# A nanobody against an ABM domain-containing protein from Chloroflexota

The site on this ABM domain-containing protein from Chloroflexota posed a problem of mixed chemistry. Across its helices, strands and a loop, aromatic and aliphatic side chains lay among acidic and basic ones, so a binder had to cover nonpolar surface while accommodating both kinds of charge. Every structure and outcome here was computed, and no binding was measured.

Target sequence: MYGTIARLRVKPGSTAKLSEELAKYPRLKIAGFVTTMLFRMDADADECYLVVAFKDKETYVANARDPKQDERYRRVRALLLADPEWHDGEIVWSERAVILPASFKVSSMG

Starting nanobody (VHH), numbered sequentially along the chain: QVQLVESGGGLVQAGGSLRLSCAASGITSSIDWVGWYRQAPGKERELVAGIEAGDGSTYYADSVKGRFTISRDNAKNTVYLQMNSLKPEDTAVYYCAAILSSQLGHLYWGQGTQVTVSS

Folding the sequences together gives this model.
Amino acid sequence: MYGTIARLRVKPGSTAKLSEELAKYPRLKIAGFVTTMLFRMDADADECYLVVAFKDKETYVANARDPKQDERYRRVRALLLADPEWHDGEIVWSERAVILPASFKVSSMG
Amino acid sequence: QVQLVESGGGLVQAGGSLRLSCAASGITSSIDWVGWYRQAPGKERELVAGIEAGDGSTYYADSVKGRFTISRDNAKNTVYLQMNSLKPEDTAVYYCAAILSSQLGHLYWGQGTQVTVSS
Repeated sequence: MYGTIARLRVKPGSTAKLSEELAKYPRLKIAGFVTTMLFRMDADADECYLVVAFKDKETYVANARDPKQDERYRRVRALLLADPEWHDGEIVWSERAVILPASFKVSSMG
Repeated sequence: QVQLVESGGGLVQAGGSLRLSCAASGITSSIDWVGWYRQAPGKERELVAGIEAGDGSTYYADSVKGRFTISRDNAKNTVYLQMNSLKPEDTAVYYCAAILSSQLGHLYWGQGTQVTVSS
């Protein structure tokens, strides 16, 4: 997998709107897109870190070259005080835990 | 700060030729890829031609294949788009855009140059 960890300086009061813009991404079915996460930092509520993961470097770069990605980026950029600090790299390990609903249980009778 | 500056646009008669240049400055790492895009009024921006810095592989949109040629001069950090057999349908603002080796997910744009092809 391949992606970025980006530091974002968000316009005051705009973190909720930033989350709304990012929430559109899974519905777009972008080739190779895996996940994104937005951290709002405890020390400064207007500082966020964005994590984006793609299946591989090829799909990450292909998306970057698409003008529709630039249109989406411009909407995100409008909510920021400055350009993101991008830190692109290979994701060499990743794991997702299985989260069971609290009401779920296995019968001991069976 | 990375800057891309397009030049060479203008007015030309149908069947004519133009050569666009894209000069890059403020580069903090090497260029990985350069593309030429265009946007006609009321249309979406589209990739017209692209070139890989590594092996020099090129891409052309079907609408320009055989008429346009992308090339680069590594010594000058400049990429060219040679446009031959121009048609009125090629009228658009042409943008160069680049991806840097250290930031593969992010496209840096020029400000654009107008190309107008009269019939």

In the starting model, the binder's Trp33, Tyr37 and Glu52 gathered around target Arg65, while CDR3 reached target Trp86 and Asp88. Each mutant was compared with the parent sequence, meaning the best design up to that point. Substituted residues always belong to the binder.

## CDR3 along the target's strand

The first mutant changed His106, a CDR3 residue resting against target Trp86, to Gln. The prediction was essentially unchanged, and the parent sequence stayed. Gln106 hydrogen-bonded to Trp86 and lay against target Tyr73, and binder Ile99 met target Ala64. However, binder Gly105 lost its backbone hydrogen bond to target Asp88, which may have cancelled any benefit.

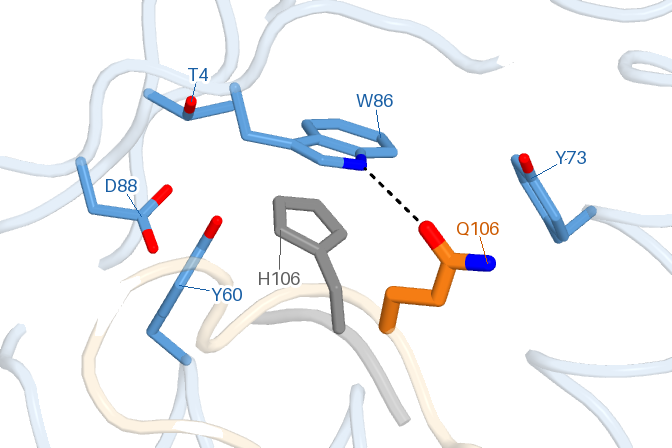
His106 to Gln near target Tyr73 and Trp86, with the old side chain gray, the new one orange and target residues blue. In every panel, a dashed line is a polar contact in that particular model; only those that persist from model to model count as bonds in the text.

Leu104 to Asp replaced a CDR3 side chain nestled against target Tyr2, Lys57 and Val61, at a position whose backbone bonded to target Asp88. The predicted loss was large, and no reliable pose emerged. A short, charged side chain probably suited neither the nonpolar surface nor the neighbouring acid.

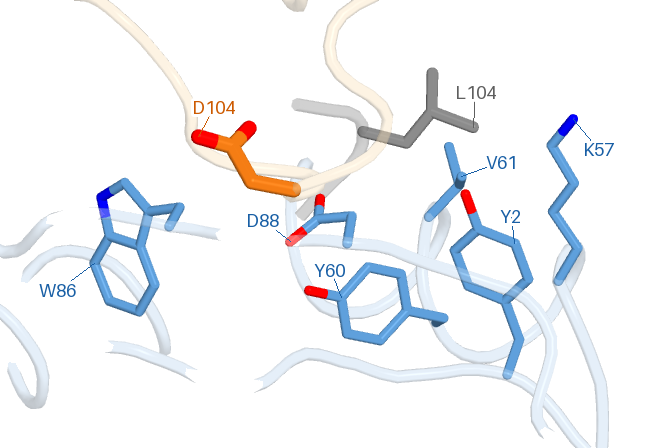
Leu104 to Asp, overlaid on the earlier pose, among target Tyr2, Lys57, Val61 and Asp88.

Next came Ser102 to Glu, Leu104 to Gln and His106 to Val, all in CDR3. The serine had only grazed target Asp88, while the leucine and histidine held the contacts just described. This mutant finished about level and was not kept. Gln104 lay against Asp88 and Val106 against target Tyr73. Gly105 again lost its bond, while binder Ile99 and Leu107 reached target Ala64 and Asp70, respectively, perhaps compensating.

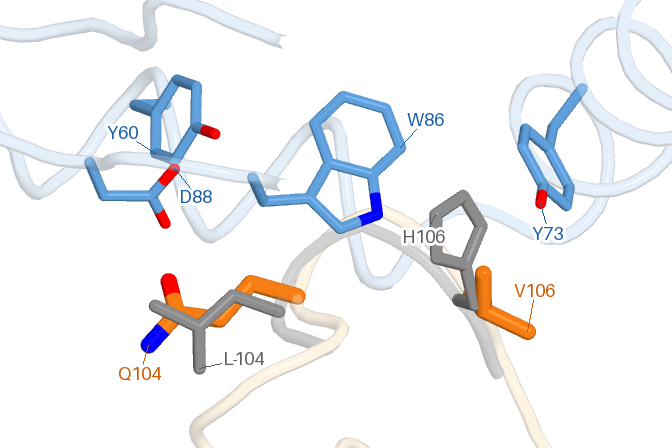
Leu104 to Gln and His106 to Val near target Tyr73, Trp86 and Asp88, with the old binder overlaid on the new pose.

Ser102 to Gly, made alone, removed the side chain at that marginal contact with target Asp88. The prediction hardly moved, so serine remained. Glycine brushed target Trp86 and Asp88, suggesting that the serine hydroxyl had contributed little.

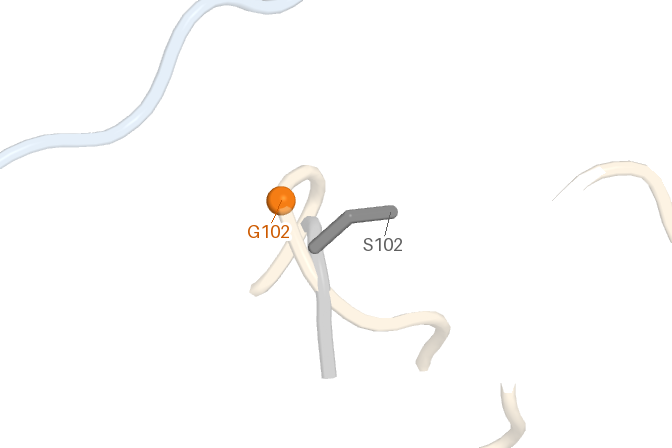
Ser102 to Gly, with no target residue near enough to draw.

## CDR3 and the residues around target Arg65

Ile99 to Gln was paired with Gly105 to Ala. In CDR3, the isoleucine had skimmed target Ala64 and Arg65, and the glycine had bonded through its backbone to target Asp88. The pair came out ahead in the prediction and became the parent sequence. Gln99 hydrogen-bonded to Arg65, while Ala105 exchanged the backbone bond for packing on target Trp86. An amide suits a guanidinium group and a methyl suits an indole ring, so either could have helped.

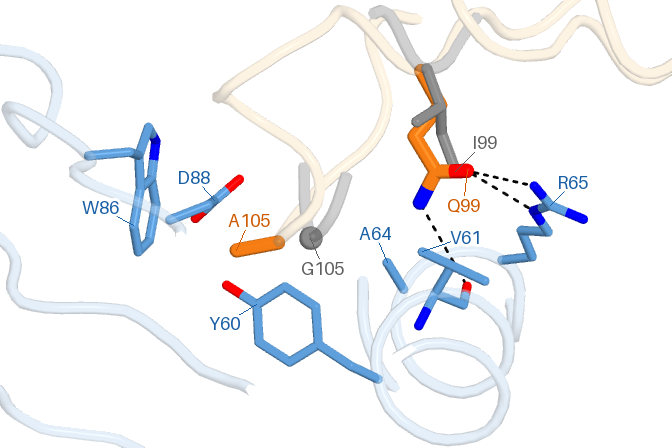
Ile99 to Gln and Gly105 to Ala near target Ala64, Arg65, Trp86 and Asp88.

The following mutant combined Trp33 to Phe, Ser102 to Trp and Leu104 to Phe. Trp33, in CDR1, had lain against target Arg65, Ser102 had been peripheral, and Leu104 had covered target Tyr2, Tyr60 and Val61. A large predicted loss followed. Phe33 still met Arg65 and Trp102 made little contact, while Phe104 touched Tyr60 and target Asp88 without the backbone bond. The smaller ring at 33 or the altered seating at 104 might have been responsible.

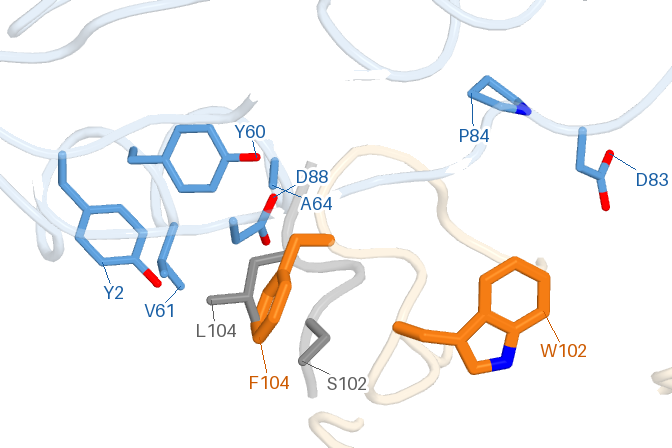
Ser102 to Trp and Leu104 to Phe near target Tyr60, Val61 and Asp88.

Ser102 to Gly was tried again in the current parent sequence, where serine lightly touched target Trp86 and Asp88. Once more the prediction was level and nothing was carried forward. Glycine also skimmed target His87, and binder Gln99 packed against target Arg65, apparently to little effect.

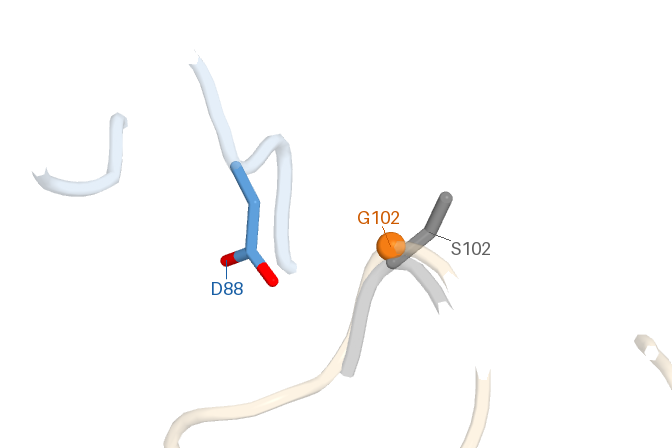
Ser102 to Gly beside target Asp88.

Trp33 to Gln, Gln99 to Glu and His106 to Ile together replaced two partners of target Arg65 and a residue lying against target Tyr73 and Trp86. This mutant fell far behind in the prediction and had no dependable pose. Although glutamate can pair with arginine, it did not rescue the combination, and no single cause could be identified.

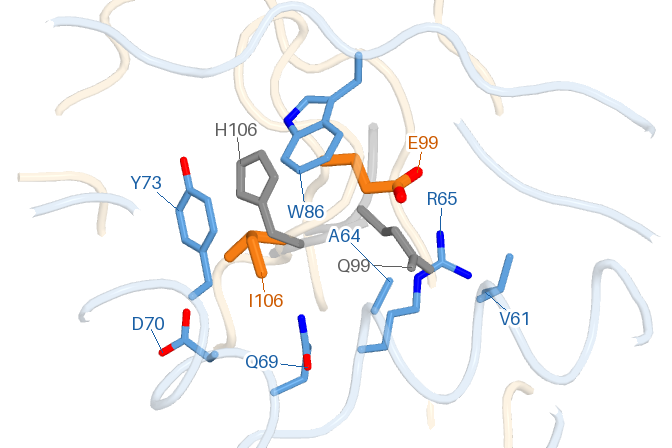
Gln99 to Glu and His106 to Ile near target Arg65, Tyr73 and Trp86.

His106 to Gln then returned, replacing a ring that now contacted both target Tyr73 and Trp86. It gave a predicted gain and was adopted. Gln106 kept both contacts and hydrogen-bonded to target Asp83 and Trp86, while binder Gln99 settled against target Arg65. An amide can both donate and accept hydrogen bonds, which fitted this patch. Since the same substitution had been neutral earlier, its value seemed to depend on Gln99, Ala105 or both.

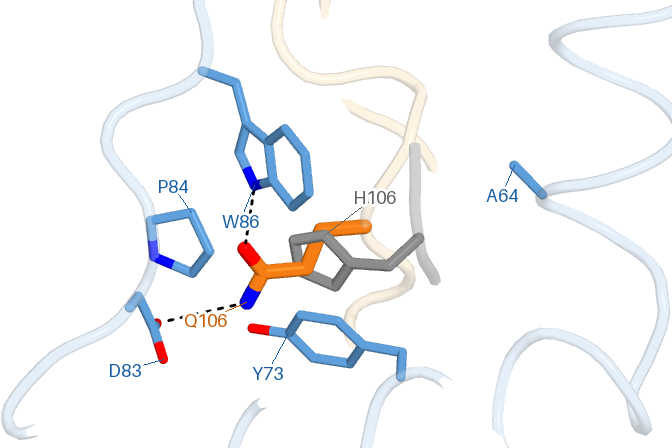
His106 to Gln among target Tyr73, Asp83 and Trp86.

## CDR1, CDR2 and the rim of the interface

Ala53 to Ser altered a CDR2 residue with no persistent target contact. It made no appreciable predicted difference and was dropped. The serine likewise stayed clear of the target, although binder Ser102 gained a backbone-to-backbone bond with target Asp88 and Gln106 bonded to target Tyr73.

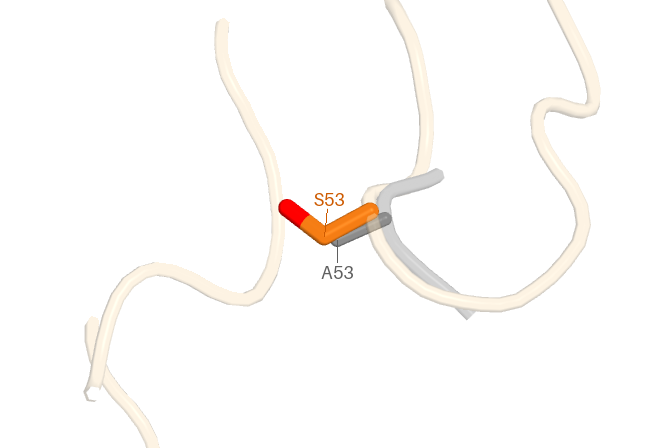
Ala53 to Ser, with no target residue within drawing range.

Trp33 to Tyr exchanged the ring lying against target Arg65. The result was a predicted loss. Tyrosine still touched the arginine, but binder Gln106 lost its bond to target Asp83. The broader indole may have been a better surface for the guanidinium group, steadying the whole pose.

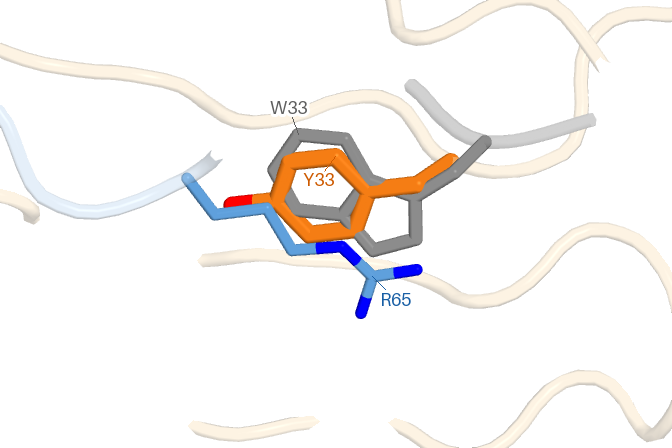
Trp33 to Tyr beside target Arg65.

Glu52 to Met and Leu104 to Gly came together. The CDR2 glutamate had formed a salt bridge with target Arg65, and the leucine had rested on target Tyr60 and Val61. The mutant came out behind in the prediction. Met52 scarcely reached Arg65, binder Gln99 stopped packing on it, and Gly104 kept only the backbone bond to target Asp88. New CDR3 contacts with target Asp83, Trp86 and Asp88 apparently could not repay the lost charge pair, the lost packing or both.

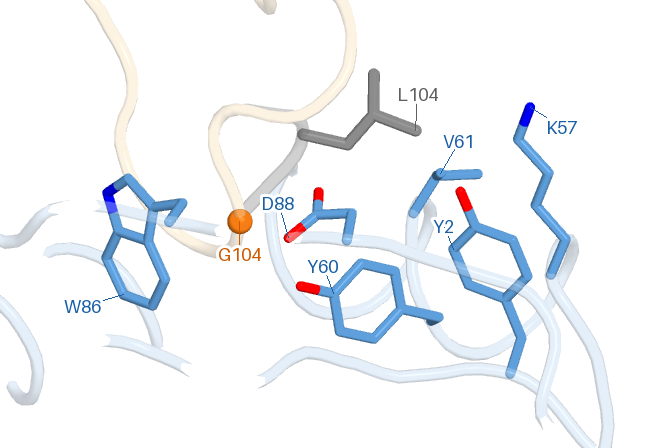
Leu104 to Gly near target Tyr60, Val61 and Asp88.

Another mutant carried Thr28 to Ile, Ser30 to Arg and Ser102 to Arg. Neither CDR1 residue had held a steady contact, and Ser102 had only brushed target Trp86 and Asp88. A predicted gain brought all three into the parent sequence. Ile28 and Arg30 stayed off the target, Arg102 bonded backbone to backbone with Asp88, and binder Gln106 bonded to target Tyr73, while Gln99 lost its packing on target Arg65. Both new bonds had also appeared in the neutral Ala53 to Ser mutant, so the contacts did not readily explain the gain.

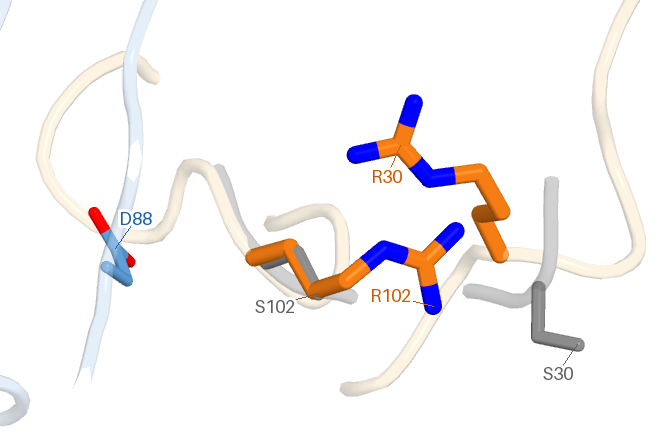
Ser30 to Arg and Ser102 to Arg, with target Asp88.

## The target's aromatic patches

Gln106 to Phe replaced an amide that hydrogen-bonded to target Tyr73, Asp83 and Trp86. The predicted loss was large. Phenylalanine packed against both aromatic residues but formed none of those bonds. Valine had been tolerated in an earlier combination, so the ring's bulk may have added to the cost.

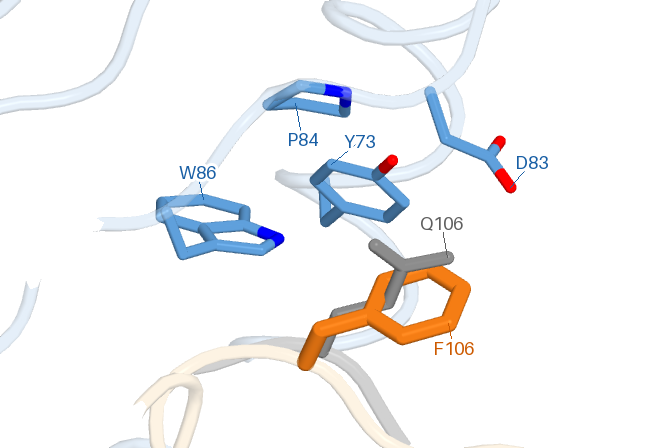
Gln106 to Phe among target Tyr73, Asp83 and Trp86.

Gln106 to Glu kept the shape of that same side chain but made it acidic. It too came out behind in the prediction, though less severely. Glu106 retained the packing and bonds with target Tyr73 and Trp86, but it could not donate a hydrogen bond to target Asp83 and probably repelled it.

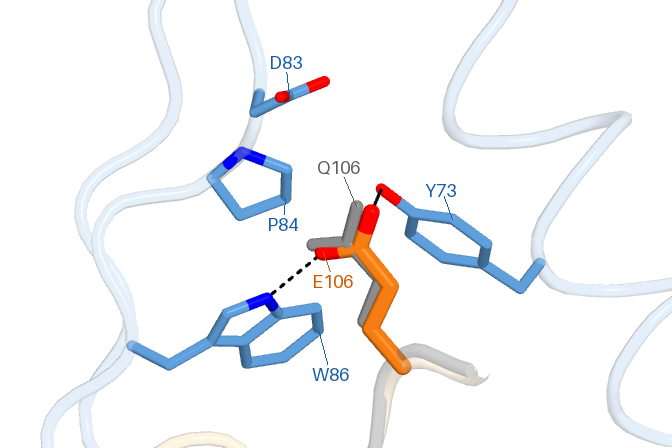
Gln106 to Glu near target Tyr73, Asp83 and Trp86.

Leu104 to Tyr changed a residue that by now packed only on target Tyr60, while its backbone bonded to target Asp88. The mutant came out ahead in the prediction and became the parent sequence. Tyr104 preserved that bond, spread across target Tyr2, Lys57, Tyr60 and Val61, and hydrogen-bonded to Lys57. Binder Gln99 also bonded to the backbone of Val61. A ring tipped with a hydroxyl seemed well matched to a nonpolar patch with a polar edge.

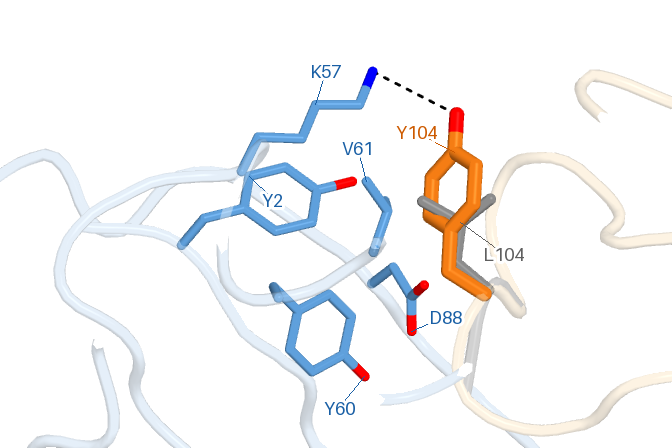
Leu104 to Tyr among target Tyr2, Lys57, Tyr60 and Val61.

Tyr104 to Glu put an acid in place of that broadly packed ring. The prediction showed a large loss. Glu104 kept the backbone bond and touched target Tyr60 and Val61, but it lost target Tyr2 and Lys57 and brought its charge close to target Asp88. As with aspartate, repulsion and poorer coverage were the likely causes.

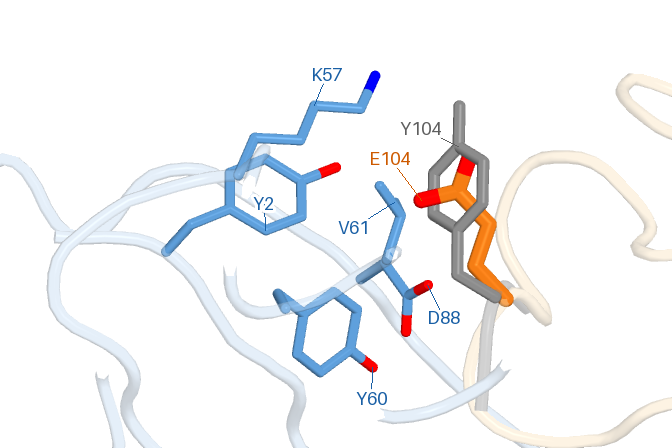
Tyr104 to Glu near target Lys57, Tyr60, Val61 and Asp88.

Trp33 to Leu with Tyr104 to Phe removed both the indole against target Arg65 and the hydroxyl at the contact with target Lys57. This mutant dropped far behind in the prediction, and no credible pose was found. Either substitution could have mattered, as phenylalanine at 104 was never tried without a change at 33.

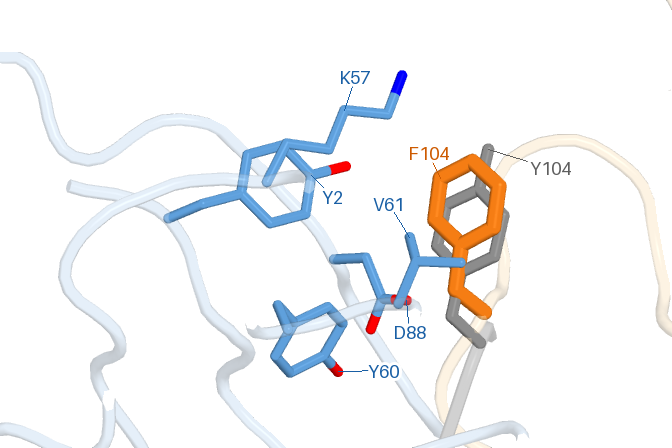
Tyr104 to Phe near target Tyr2, Lys57, Tyr60 and Val61.

## The interface as a whole

The best design was the Leu104 to Tyr mutant, which also carried Ile28, Arg30, Gln99, Arg102, Ala105 and Gln106. It came out far ahead of the starting nanobody in the prediction, with a confidently modelled interface.

Final sequence: QVQLVESGGGLVQAGGSLRLSCAASGIISRIDWVGWYRQAPGKERELVAGIEAGDGSTYYADSVKGRFTISRDNAKNTVYLQMNSLKPEDTAVYYCAAQLSRQYAQLYWGQGTQVTVSS

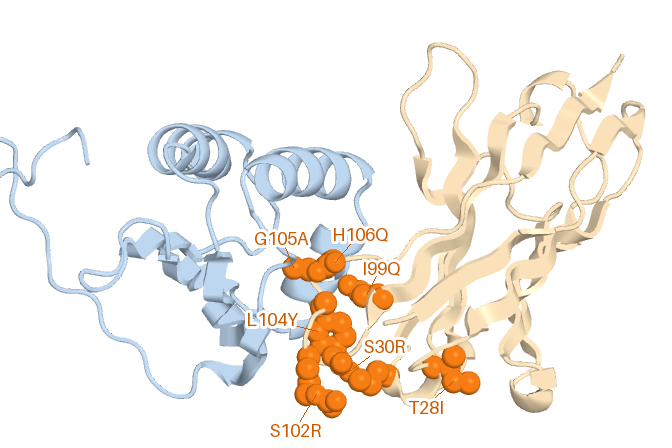
The whole final complex, with the target pale blue, the binder pale orange and side chains that differ from the start as orange spheres.

Around target Arg65, the predictions favored a broad aromatic face, an acid and an amide, supplied by binder Trp33, Glu52 and Gln99. Every mutant lacking Trp33 fell behind, although only tyrosine was tested alone. Evidence for Glu52 and Gln99 came from combined substitutions, as did that for Ala105 against target Trp86. In the framework, Tyr37 engaged the Arg65 backbone and target Pro67, and Trp109 engaged target Asp70, but neither was varied.

In CDR3, the predictions favored tyrosine at 104, covering target Tyr2, Lys57, Tyr60 and Val61, with the backbones of binder 103 and 104 bonded to target Asp88. At 106 they favored a neutral amide among target Tyr73, Asp83 and Trp86, once Gln99 and Ala105 were present. Position 102 tolerated several side chains. The predictions argued against acids at 104 or 106, close to the target's own aspartates, and against phenylalanine at 106, where packing alone did not appear to replace hydrogen bonds.